# Side-chain swaps in a minibinder against an HDOD domain-containing protein from Desulfobulbales

Target sequence: MKTRSELIKQHIDSFPVLPVTVTRLMKVTSDPACSVKDVVETIHSDQSLCLTILKIANSVLFGRPRKADSIKMAVVILGFDEVQRIALAKALINSFGKLARQHKPFVDRFWQHSFACGMAAKVIAEDLVINPDIAFTGGLLHDIGKLIMLETFADDYAPDRWMITFSSAEMLDEELQMFSFTHDLVAGRLLRKWFFPEKLITAVSCHHRPEHAASEKGFAYVIQLADFLSFYCCNPGSLEDDDILAAIHTSLPEIRSQCHSFGLLLQDDAIERWVAWLVKNKEQGITLKESFSA

Starting binder sequence: FEKKFRKAMKDYVSIMENAKGASKEELENVEKAFYKLSKYYHTYKAQLKNDPGNEKKVKKAKKFFDNALKKFQKFAKKLQ

The two are predicted to dock like this:
Amino acid sequence: MKTRSELIKQHIDSFPVLPVTVTRLMKVTSDPACSVKDVVETIHSDQSLCLTILKIANSVLFGRPRKADSIKMAVVILGFDEVQRIALAKALINSFGKLARQHKPFVDRFWQHSFACGMAAKVIAEDLVINPDIAFTGGLLHDIGKLIMLETFADDYAPDRWMITFSSAEMLDEELQMFSFTHDLVAGRLLRKWFFPEKLITAVSCHHRPEHAASEKGFAYVIQLADFLSFYCCNPGSLEDDDILAAIHTSLPEIRSQCHSFGLLLQDDAIERWVAWLVKNKEQGITLKESFSA
Amino acid sequence: FEKKFRKAMKDYVSIMENAKGASKEELENVEKAFYKLSKYYHTYKAQLKNDPGNEKKVKKAKKFFDNALKKFQKFAKKLQ
Repeated sequence: MKTRSELIKQHIDSFPVLPVTVTRLMKVTSDPACSVKDVVETIHSDQSLCLTILKIANSVLFGRPRKADSIKMAVVILGFDEVQRIALAKALINSFGKLARQHKPFVDRFWQHSFACGMAAKVIAEDLVINPDIAFTGGLLHDIGKLIMLETFADDYAPDRWMITFSSAEMLDEELQMFSFTHDLVAGRLLRKWFFPEKLITAVSCHHRPEHAASEKGFAYVIQLADFLSFYCCNPGSLEDDDILAAIHTSLPEIRSQCHSFGLLLQDDAIERWVAWLVKNKEQGITLKESFSA
Repeated sequence: FEKKFRKAMKDYVSIMENAKGASKEELENVEKAFYKLSKYYHTYKAQLKNDPGNEKKVKKAKKFFDNALKKFQKFAKKLQ
């Protein structure tokens, strides 16, 4: 009889390989002689990927005063590494299509939260100057281990309990007791199999306990903070007008204290700017989510 | 935040009782109410943890939230 740890490891080991287009794109972008033309030629026949890249390049996260009206311009705006990461993330998300149909209401909300967290991570990381180039992808994929847990354990990993509720330390301890892994560790294993950057893997693996990270603690705190802020600002069921900031300031002291001990100062005016931005732009996350599903 | 949590509890119960048909719109309303309750629960719990004399209140709030989650699970099963 296989242990729960063995079941998770086996599921990850048998997870689908990278699509050919993504593999080609990784080879092209790793070549020092890579040009915009080379990238465009690699992706041009994948209309869904091209549309996704164009949407992200024109989003509030990456947009320029002048909108990109071609895939070539979108590649220039984003850069080769971001295009590669978007392609990887899109392919990984699409690998869960069957699961998304089987658990549609919960998986839809899972991705809505994940895109909101990606946006929050990017804004926070840019302001703090902590790995801003990989922050969107880090926030987007931070909880992907929950999908592996759901695929592996089905009815035992109830999506209403584990996917749509905020993951407290108590819930992480229960997850470890019941399944032998927490979802952040499972996410890290999957992302490594799919060749994501090591800094991103490390931060995602530790985002619930950043103080335990051997490296990239600052980035792990960025992901944790993005998860926290997106929960209050972007998930359904809006709080009353003045309650969002009050709720965040009531709940933030533990995270702020740990960040401060690391030397990362979270000033009130920065938090308020990020909250205002997230509330204003939460519909952008839905738009990006839709572009990834096409 | 105790008042806000109690109002969210009351609203959730009311919306849940009125959502017997399990339509898309009813599911969305129940879901919004549950997420709002979840946000106020998390906030109230964090507030109570600042004072060790609040253990009984934390247990009471947790019991309600766990029951609210159990009811949400039953409602969501009607759609699967």

All structures and binding outcomes here were computed, and none was measured.

## Lys10 to Arg, Glu17 to Tyr, Tyr35 to Phe

This variant was predicted to bind far more tightly than the starting design and became the parent. Binder positions 10 and 17, on helix 1, had made no steady contact. Now Arg10 lay against the target's Asp160, while Tyr17 hydrogen-bonded to its His103 and packed on its Phe106. On helix 2, Phe35 kept the target's Pro236 and exchanged Ile164 for Arg109.

The binder also shifted, bringing its Met9 and Tyr12 onto the target's Ile164. Broader nonpolar contact may explain the gain, though no single swap could be credited.

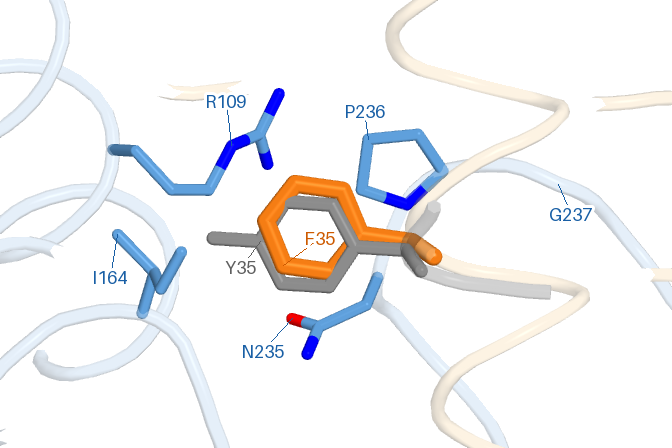
Binder Tyr35 to Phe near the target's Arg109, Ile164 and Pro236, with the old side chain gray, the new one orange and target residues blue. These views use one predicted model apiece and draw its polar contacts as dashes; the discussion ignores those that don't recur across predictions.

## Arg10 to Phe, Tyr17 to Ile, Lys49 to Gln

Predicted binding was weaker than the parent's. Phe10 only grazed the target's Asp160, and Ile17 kept its Phe106 but could not hydrogen-bond to its His103. Neutral Gln49, on helix 2, gave up lysine's salt bridge to the target's Glu254. Losing these polar partners plausibly contributed.

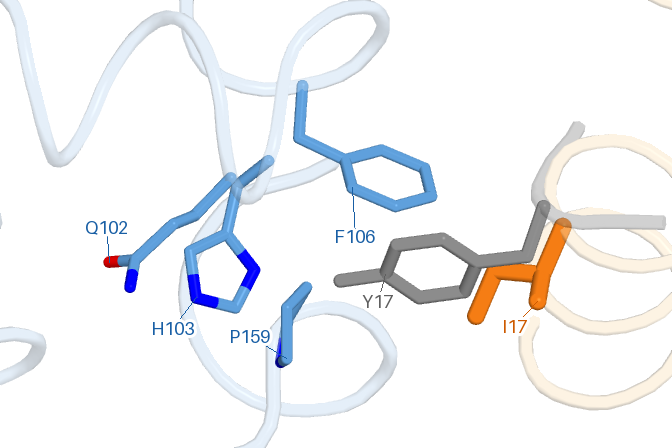
Binder Tyr17 to Ile, beside the target's His103 and Phe106.

## Tyr12 to Arg, Tyr17 to Phe, Phe34 to Tyr, Lys36 to Gln

These swaps were expected to hurt. Tyr12 on helix 1 and Phe34 on helix 2 had both covered the target's Ile164; Arg12 moved to its Phe106, and Tyr34 found no steady partner. Phe17 still packed but lost its hydrogen bond. Gln36, on helix 2, gained one to the target's Ser238 backbone, probably too little to offset uncovering a hydrophobic patch.

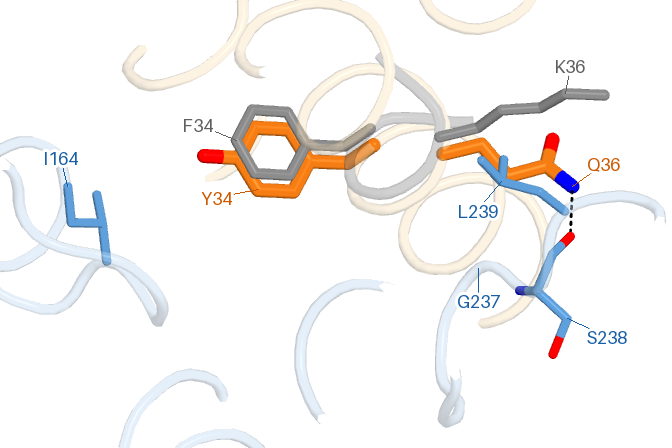
Binder Lys36 to Gln and Phe34 to Tyr, near the target's Ile164, Ser238 and Leu239.

## Phe35 to Met, Thr43 to Gln, Ala46 to Ile

This helix 2 combination was computed to be strongly unfavorable. Met35 retained phenylalanine's partners. Gln43, however, lost threonine's hydrogen bond to the target's Tyr232 and its packing on Thr250, while Ile46 lost the target's Ser251. The longer glutamine may have fitted poorly where threonine offered a compact combination of hydroxyl and methyl groups.

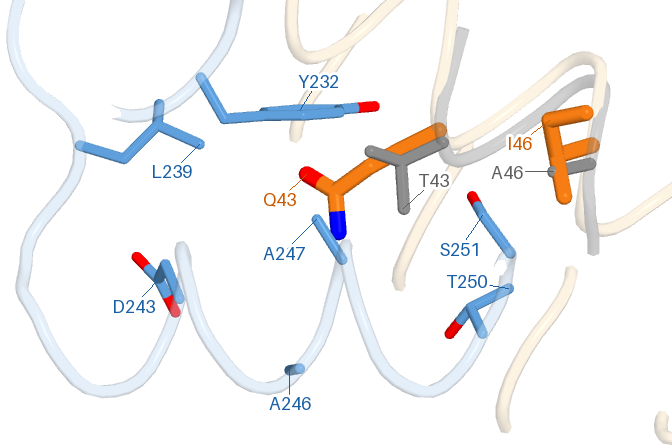
Binder Thr43 to Gln and Ala46 to Ile, near the target's Tyr232, Ala247, Thr250 and Ser251.

## Arg10 to Gln, Lys36 to Gln, Lys45 to Arg

Predicted binding hardly changed, and the parent stayed. Gln10 drew back from the target's Asp160, and Gln36 kept its Gly237 but left its Leu239, suggesting that neither lost contact was essential. On helix 2, Arg45 preserved the positive charge and the salt bridge to the target's Glu170.

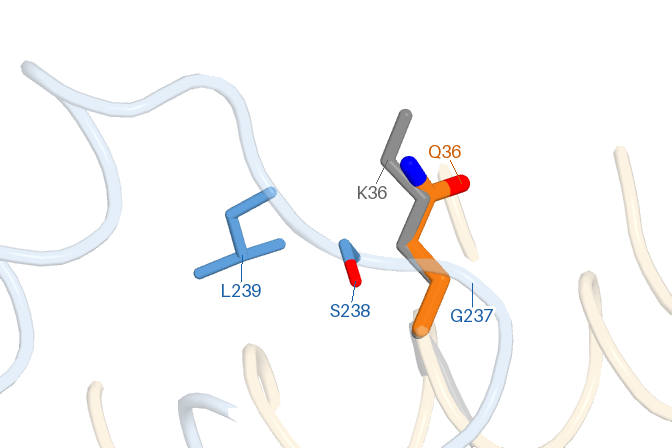
Binder Lys36 to Gln, beside the target's Gly237, Ser238 and Leu239.

## Arg10 to Ile, Phe35 to Leu, Ala46 to Phe

The variant was predicted to bind more weakly. Ile10 made only a glancing contact with the target's Asp160, and Leu35 held its Pro236 but not its Arg109. Bulky Phe46 reached the target's Phe228 while leaving Thr250. The binder's Lys39 also lost a hydrogen bond to the target's Tyr232 backbone, so the ring may have unsettled helix 2.

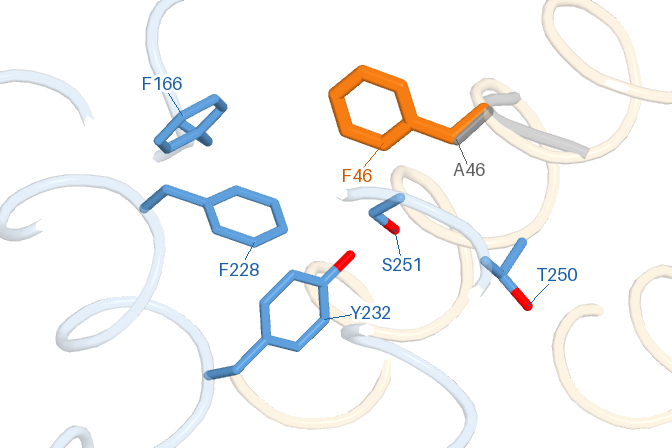
Binder Ala46 to Phe, near the target's Phe228, Thr250 and Ser251.

## Tyr12 to Arg, Tyr40 to Arg, Lys45 to Asn, Lys49 to Leu

Much weaker binding was predicted, and the binder could not be placed reliably. In the parent, Tyr12 and helix 2's Tyr40 had packed on the target's Ile164 and Leu239, and the lysines had paired with its Glu170 and Glu254. Putting charges at hydrophobic contacts while removing charges from salt bridges was a likely cause.

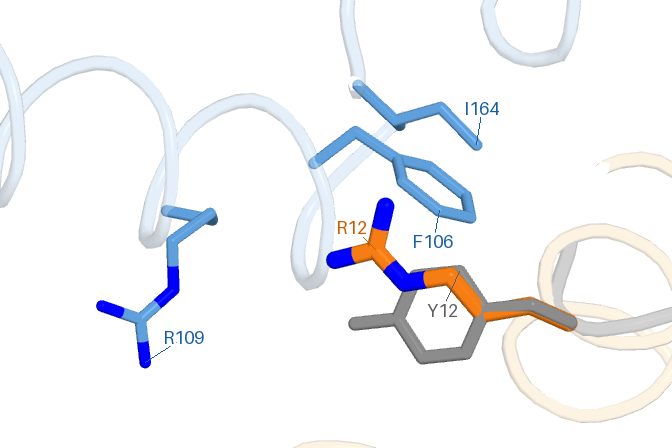
Binder Tyr12 to Arg, overlaid on the parent's pose near the target's Phe106, Arg109 and Ile164.

## Arg6 to Lys, Tyr17 to Asn, Glu31 to Lys

Together these were expected to hurt badly, and no dependable pose emerged. Arg6, on helix 1, had only brushed the target's Glu174, and Asn17 lacked the ring that had lain on its Phe106. Glu31, on helix 2, had formed a salt bridge with the target's Arg109, so lysine there could have turned attraction into repulsion.

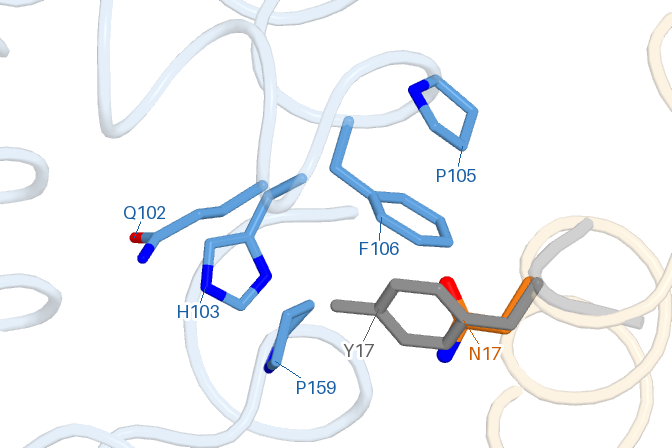
Binder Tyr17 to Asn, overlaid on the parent's pose near the target's His103 and Phe106.

## Val13 to Leu, Lys39 to Glu, Lys45 to Arg, Ala46 to Val

Computed binding fell sharply, leaving the pose uncertain. Leu13 and Val46 added bulk where the parent met the target's Phe106 and Ser251, respectively, while Arg45 had been tolerated before. The main suspect was Glu39. Lysine there had packed on the target's Phe231, Tyr232 and Leu239 and hydrogen-bonded to the backbone at Tyr232 and Asn235 through Gly237. A carboxylate cannot donate hydrogen bonds to backbone carbonyls.

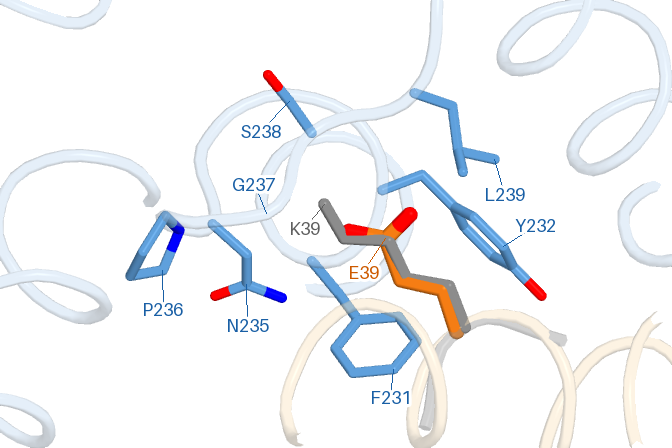
Binder Lys39 to Glu, beside the target's Phe231, Tyr232 and Asn235 through Leu239.

## Val13 to Leu, Tyr17 to Lys, His42 to Lys

This set was computed to be unfavorable. On helix 1, Leu13 traded the target's Phe106 for Pro159, and Lys17 left its His103 and Phe106. On helix 2, Lys42 kept the target's Phe231 but lost histidine's hydrogen bond to Thr165 and packing on Phe166. The binder's Met16 also left the target's Phe106, whose exposure may have been costly.

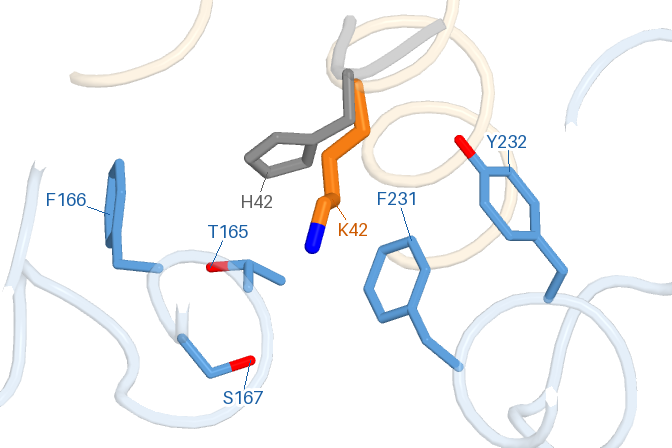
Binder His42 to Lys, near the target's Thr165, Phe166 and Phe231.

## Met9 to Asn, Tyr17 to Ser, Lys39 to Gln

The variant was predicted to bind about as well as the parent, which was retained. Asn9, on helix 1, left the target's Thr165 but hydrogen-bonded to its Asp160 backbone. Ser17 scarcely reached the target's Phe106, so tyrosine appeared dispensable in this combination. Gln39 kept lysine's packing and bonded to the target's backbone at Phe231, Tyr232 and Leu239, suggesting that donating hydrogen bonds mattered more than positive charge.

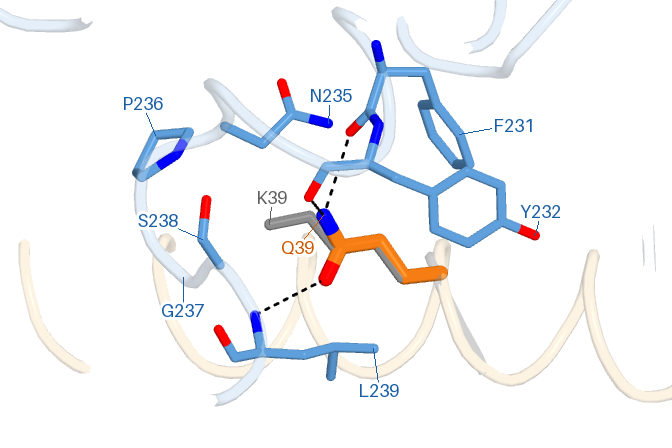
Binder Lys39 to Gln, beside the target's Phe231, Tyr232 and Leu239.

## Met9 to Gly, Lys32 to Ala, Lys36 to Arg, Tyr40 to Trp

These swaps were expected to help, and all were carried forward as the new parent. Gly9 and helix 2's Ala32 largely withdrew from the target's Ile164 and Gly237, respectively, while the binder's Phe35 gained contact with that isoleucine. Arg36 kept lysine's packing and added a hydrogen bond to the target's Ser238 backbone. Trp40's larger ring extended from the target's Leu239 onto Asp243 and Ala247. That added coverage could explain the gain, although no swap was tested alone.

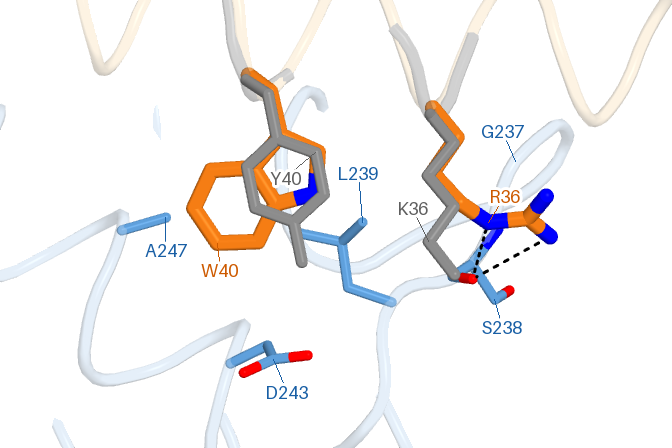
Binder Lys36 to Arg and Tyr40 to Trp, near the target's Ser238, Leu239, Asp243 and Ala247.

## Arg6 to Lys, Glu31 to Gln, Phe35 to Ala, Thr43 to Gln

Against the new parent, predicted binding was far weaker, with no trustworthy pose. Lys6 preserved a positive charge that had sat near the target's Arg161. The other swaps removed the charge pairing with its Arg109, the ring covering its Ile164 and Pro236, and the hydroxyl bonding to its Tyr232. Helix 2 probably lost several supports at once.

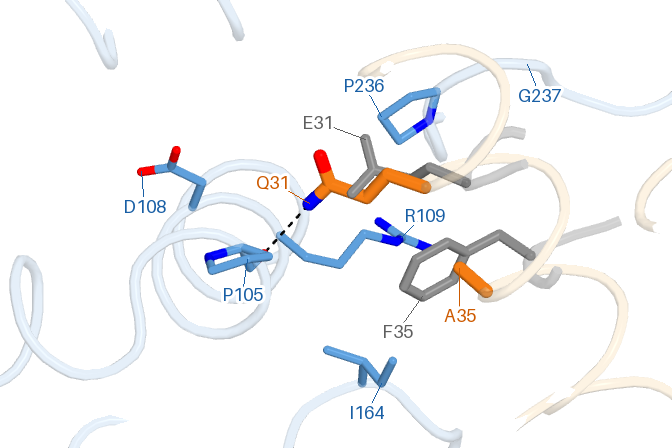
Binder Glu31 to Gln and Phe35 to Ala, near the target's Arg109, Ile164 and Pro236.

## Phe5 to Leu, Arg36 to His, Lys39 to Glu, Phe64 to Val

The computed effect was strongly unfavorable. Leu5, on helix 1, loosened from the target's Thr165, and Val64, on helix 3, lost a marginal contact with its Asp243. His36 kept only the target's Leu239. Glu39 still packed on the target's Phe231 and Tyr232, but both positions 36 and 39 lost their hydrogen bonds to the target's backbone, again suggesting that this loop preferred donors.

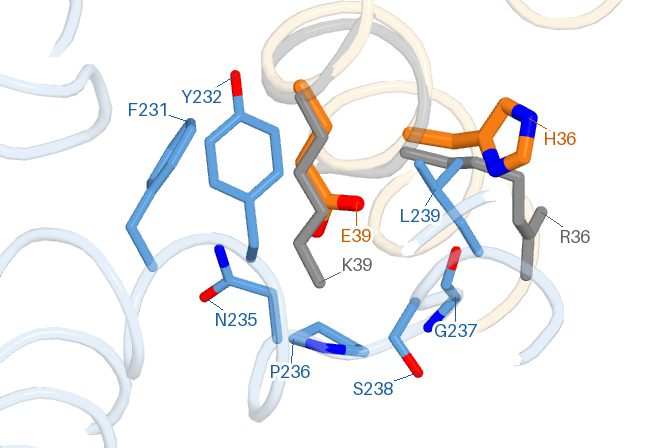
Binder Lys39 to Glu and Arg36 to His, along the target's Asn235 through Leu239.

## Tyr17 to Phe, Phe35 to Met, Phe64 to Lys

Little change in binding was predicted, so the parent stood. Phe17 packed on the target's His103 and Phe106 without a hydrogen bond, and Met35 kept its Arg109 and Pro236 but lost Ile164. Lys64 formed a salt bridge with the target's Asp243, which may have balanced those losses.

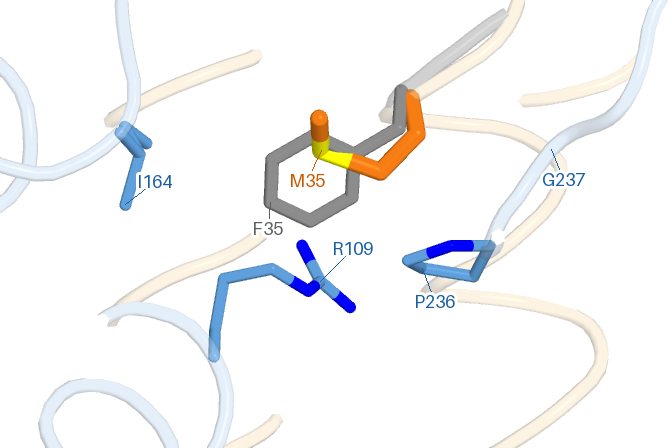
Binder Phe35 to Met, near the target's Arg109, Ile164 and Pro236.

## Glu31 to Lys, Trp40 to Phe, Thr43 to Glu

This variant was predicted to bind far more weakly and had no well-defined pose. Judging from the parent, Lys31 would face the target's positive Arg109, and Phe40 would offer a smaller ring to its Leu239 and Ala247. Glu43 would push a charge into the close packing by the target's Tyr232 and Thr250. Any of these could have contributed.

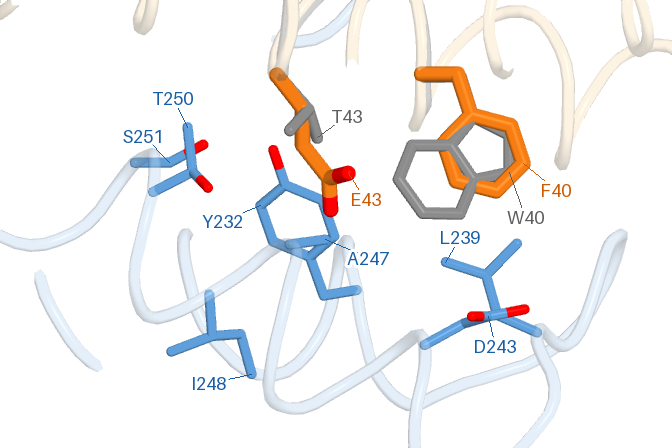
Binder Thr43 to Glu and Trp40 to Phe, overlaid on the parent's pose near the target's Tyr232, Leu239, Ala247 and Thr250.

## Arg10 to Asp, Ala32 to Gln, Ala46 to Gln

The swaps were computed to be roughly neutral and were not kept. Asp10 placed a like charge near the target's Asp160 but also made a backbone hydrogen bond with it. Gln32 bonded to the target's Gly237 backbone, and Gln46 retained its Ser251, so position 46 evidently could accept a longer side chain.

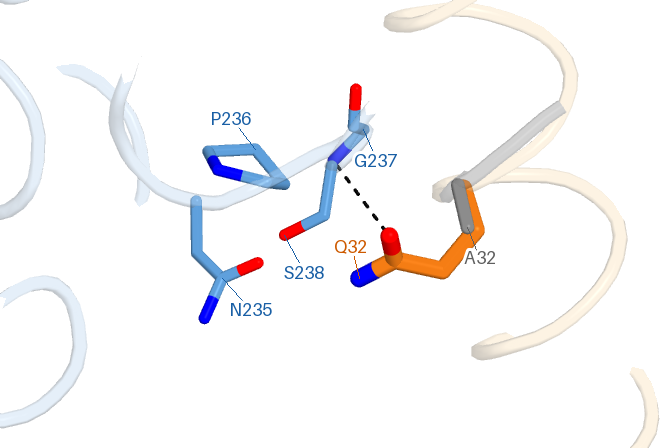
Binder Ala32 to Gln, beside the target's Pro236 and Gly237.

## The final design and what the target wants

The best design combined Met9 to Gly, Lys10 to Arg, Glu17 to Tyr, Lys32 to Ala, Tyr35 to Phe, Lys36 to Arg and Tyr40 to Trp. It was predicted to bind far more tightly than the start, with a confidently modelled interface.

Final binder sequence: FEKKFRKAGRDYVSIMYNAKGASKEELENVEAAFFRLSKWYHTYKAQLKNDPGNEKKVKKAKKFFDNALKKFQKFAKKLQ

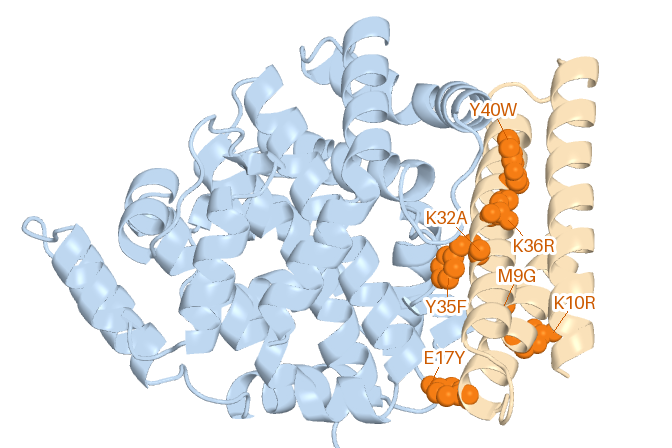
The final complex, with the target pale blue, the binder pale orange and side chains that differ from the start as orange spheres.

The predictions favor nonpolar cover over the target's Phe106 and Ile164, supplied by binder Tyr12, Val13, Met16, Tyr17, Phe34 and Phe35. They also favor a large ring at binder position 40 over the target's Leu239 and Ala247, and His42 against its Phe166 and Phe231.

The favored polar contacts are a long hydrogen-bond donor at binder position 39 for the target's loop around Gly237, supported by Arg36, and compact Thr43 beside the target's Tyr232. Binder Glu31 and Lys49 complement the target's Arg109 and Glu254. Binder positions 10 and 32 appear more forgiving.

The predictions argue against glutamate at binder position 39, arginine at 12, removing the negative charge at 31, longer side chains at 43 and large or branched hydrophobic ones at 46. Because every variant combined several swaps, these preferences remain inferences.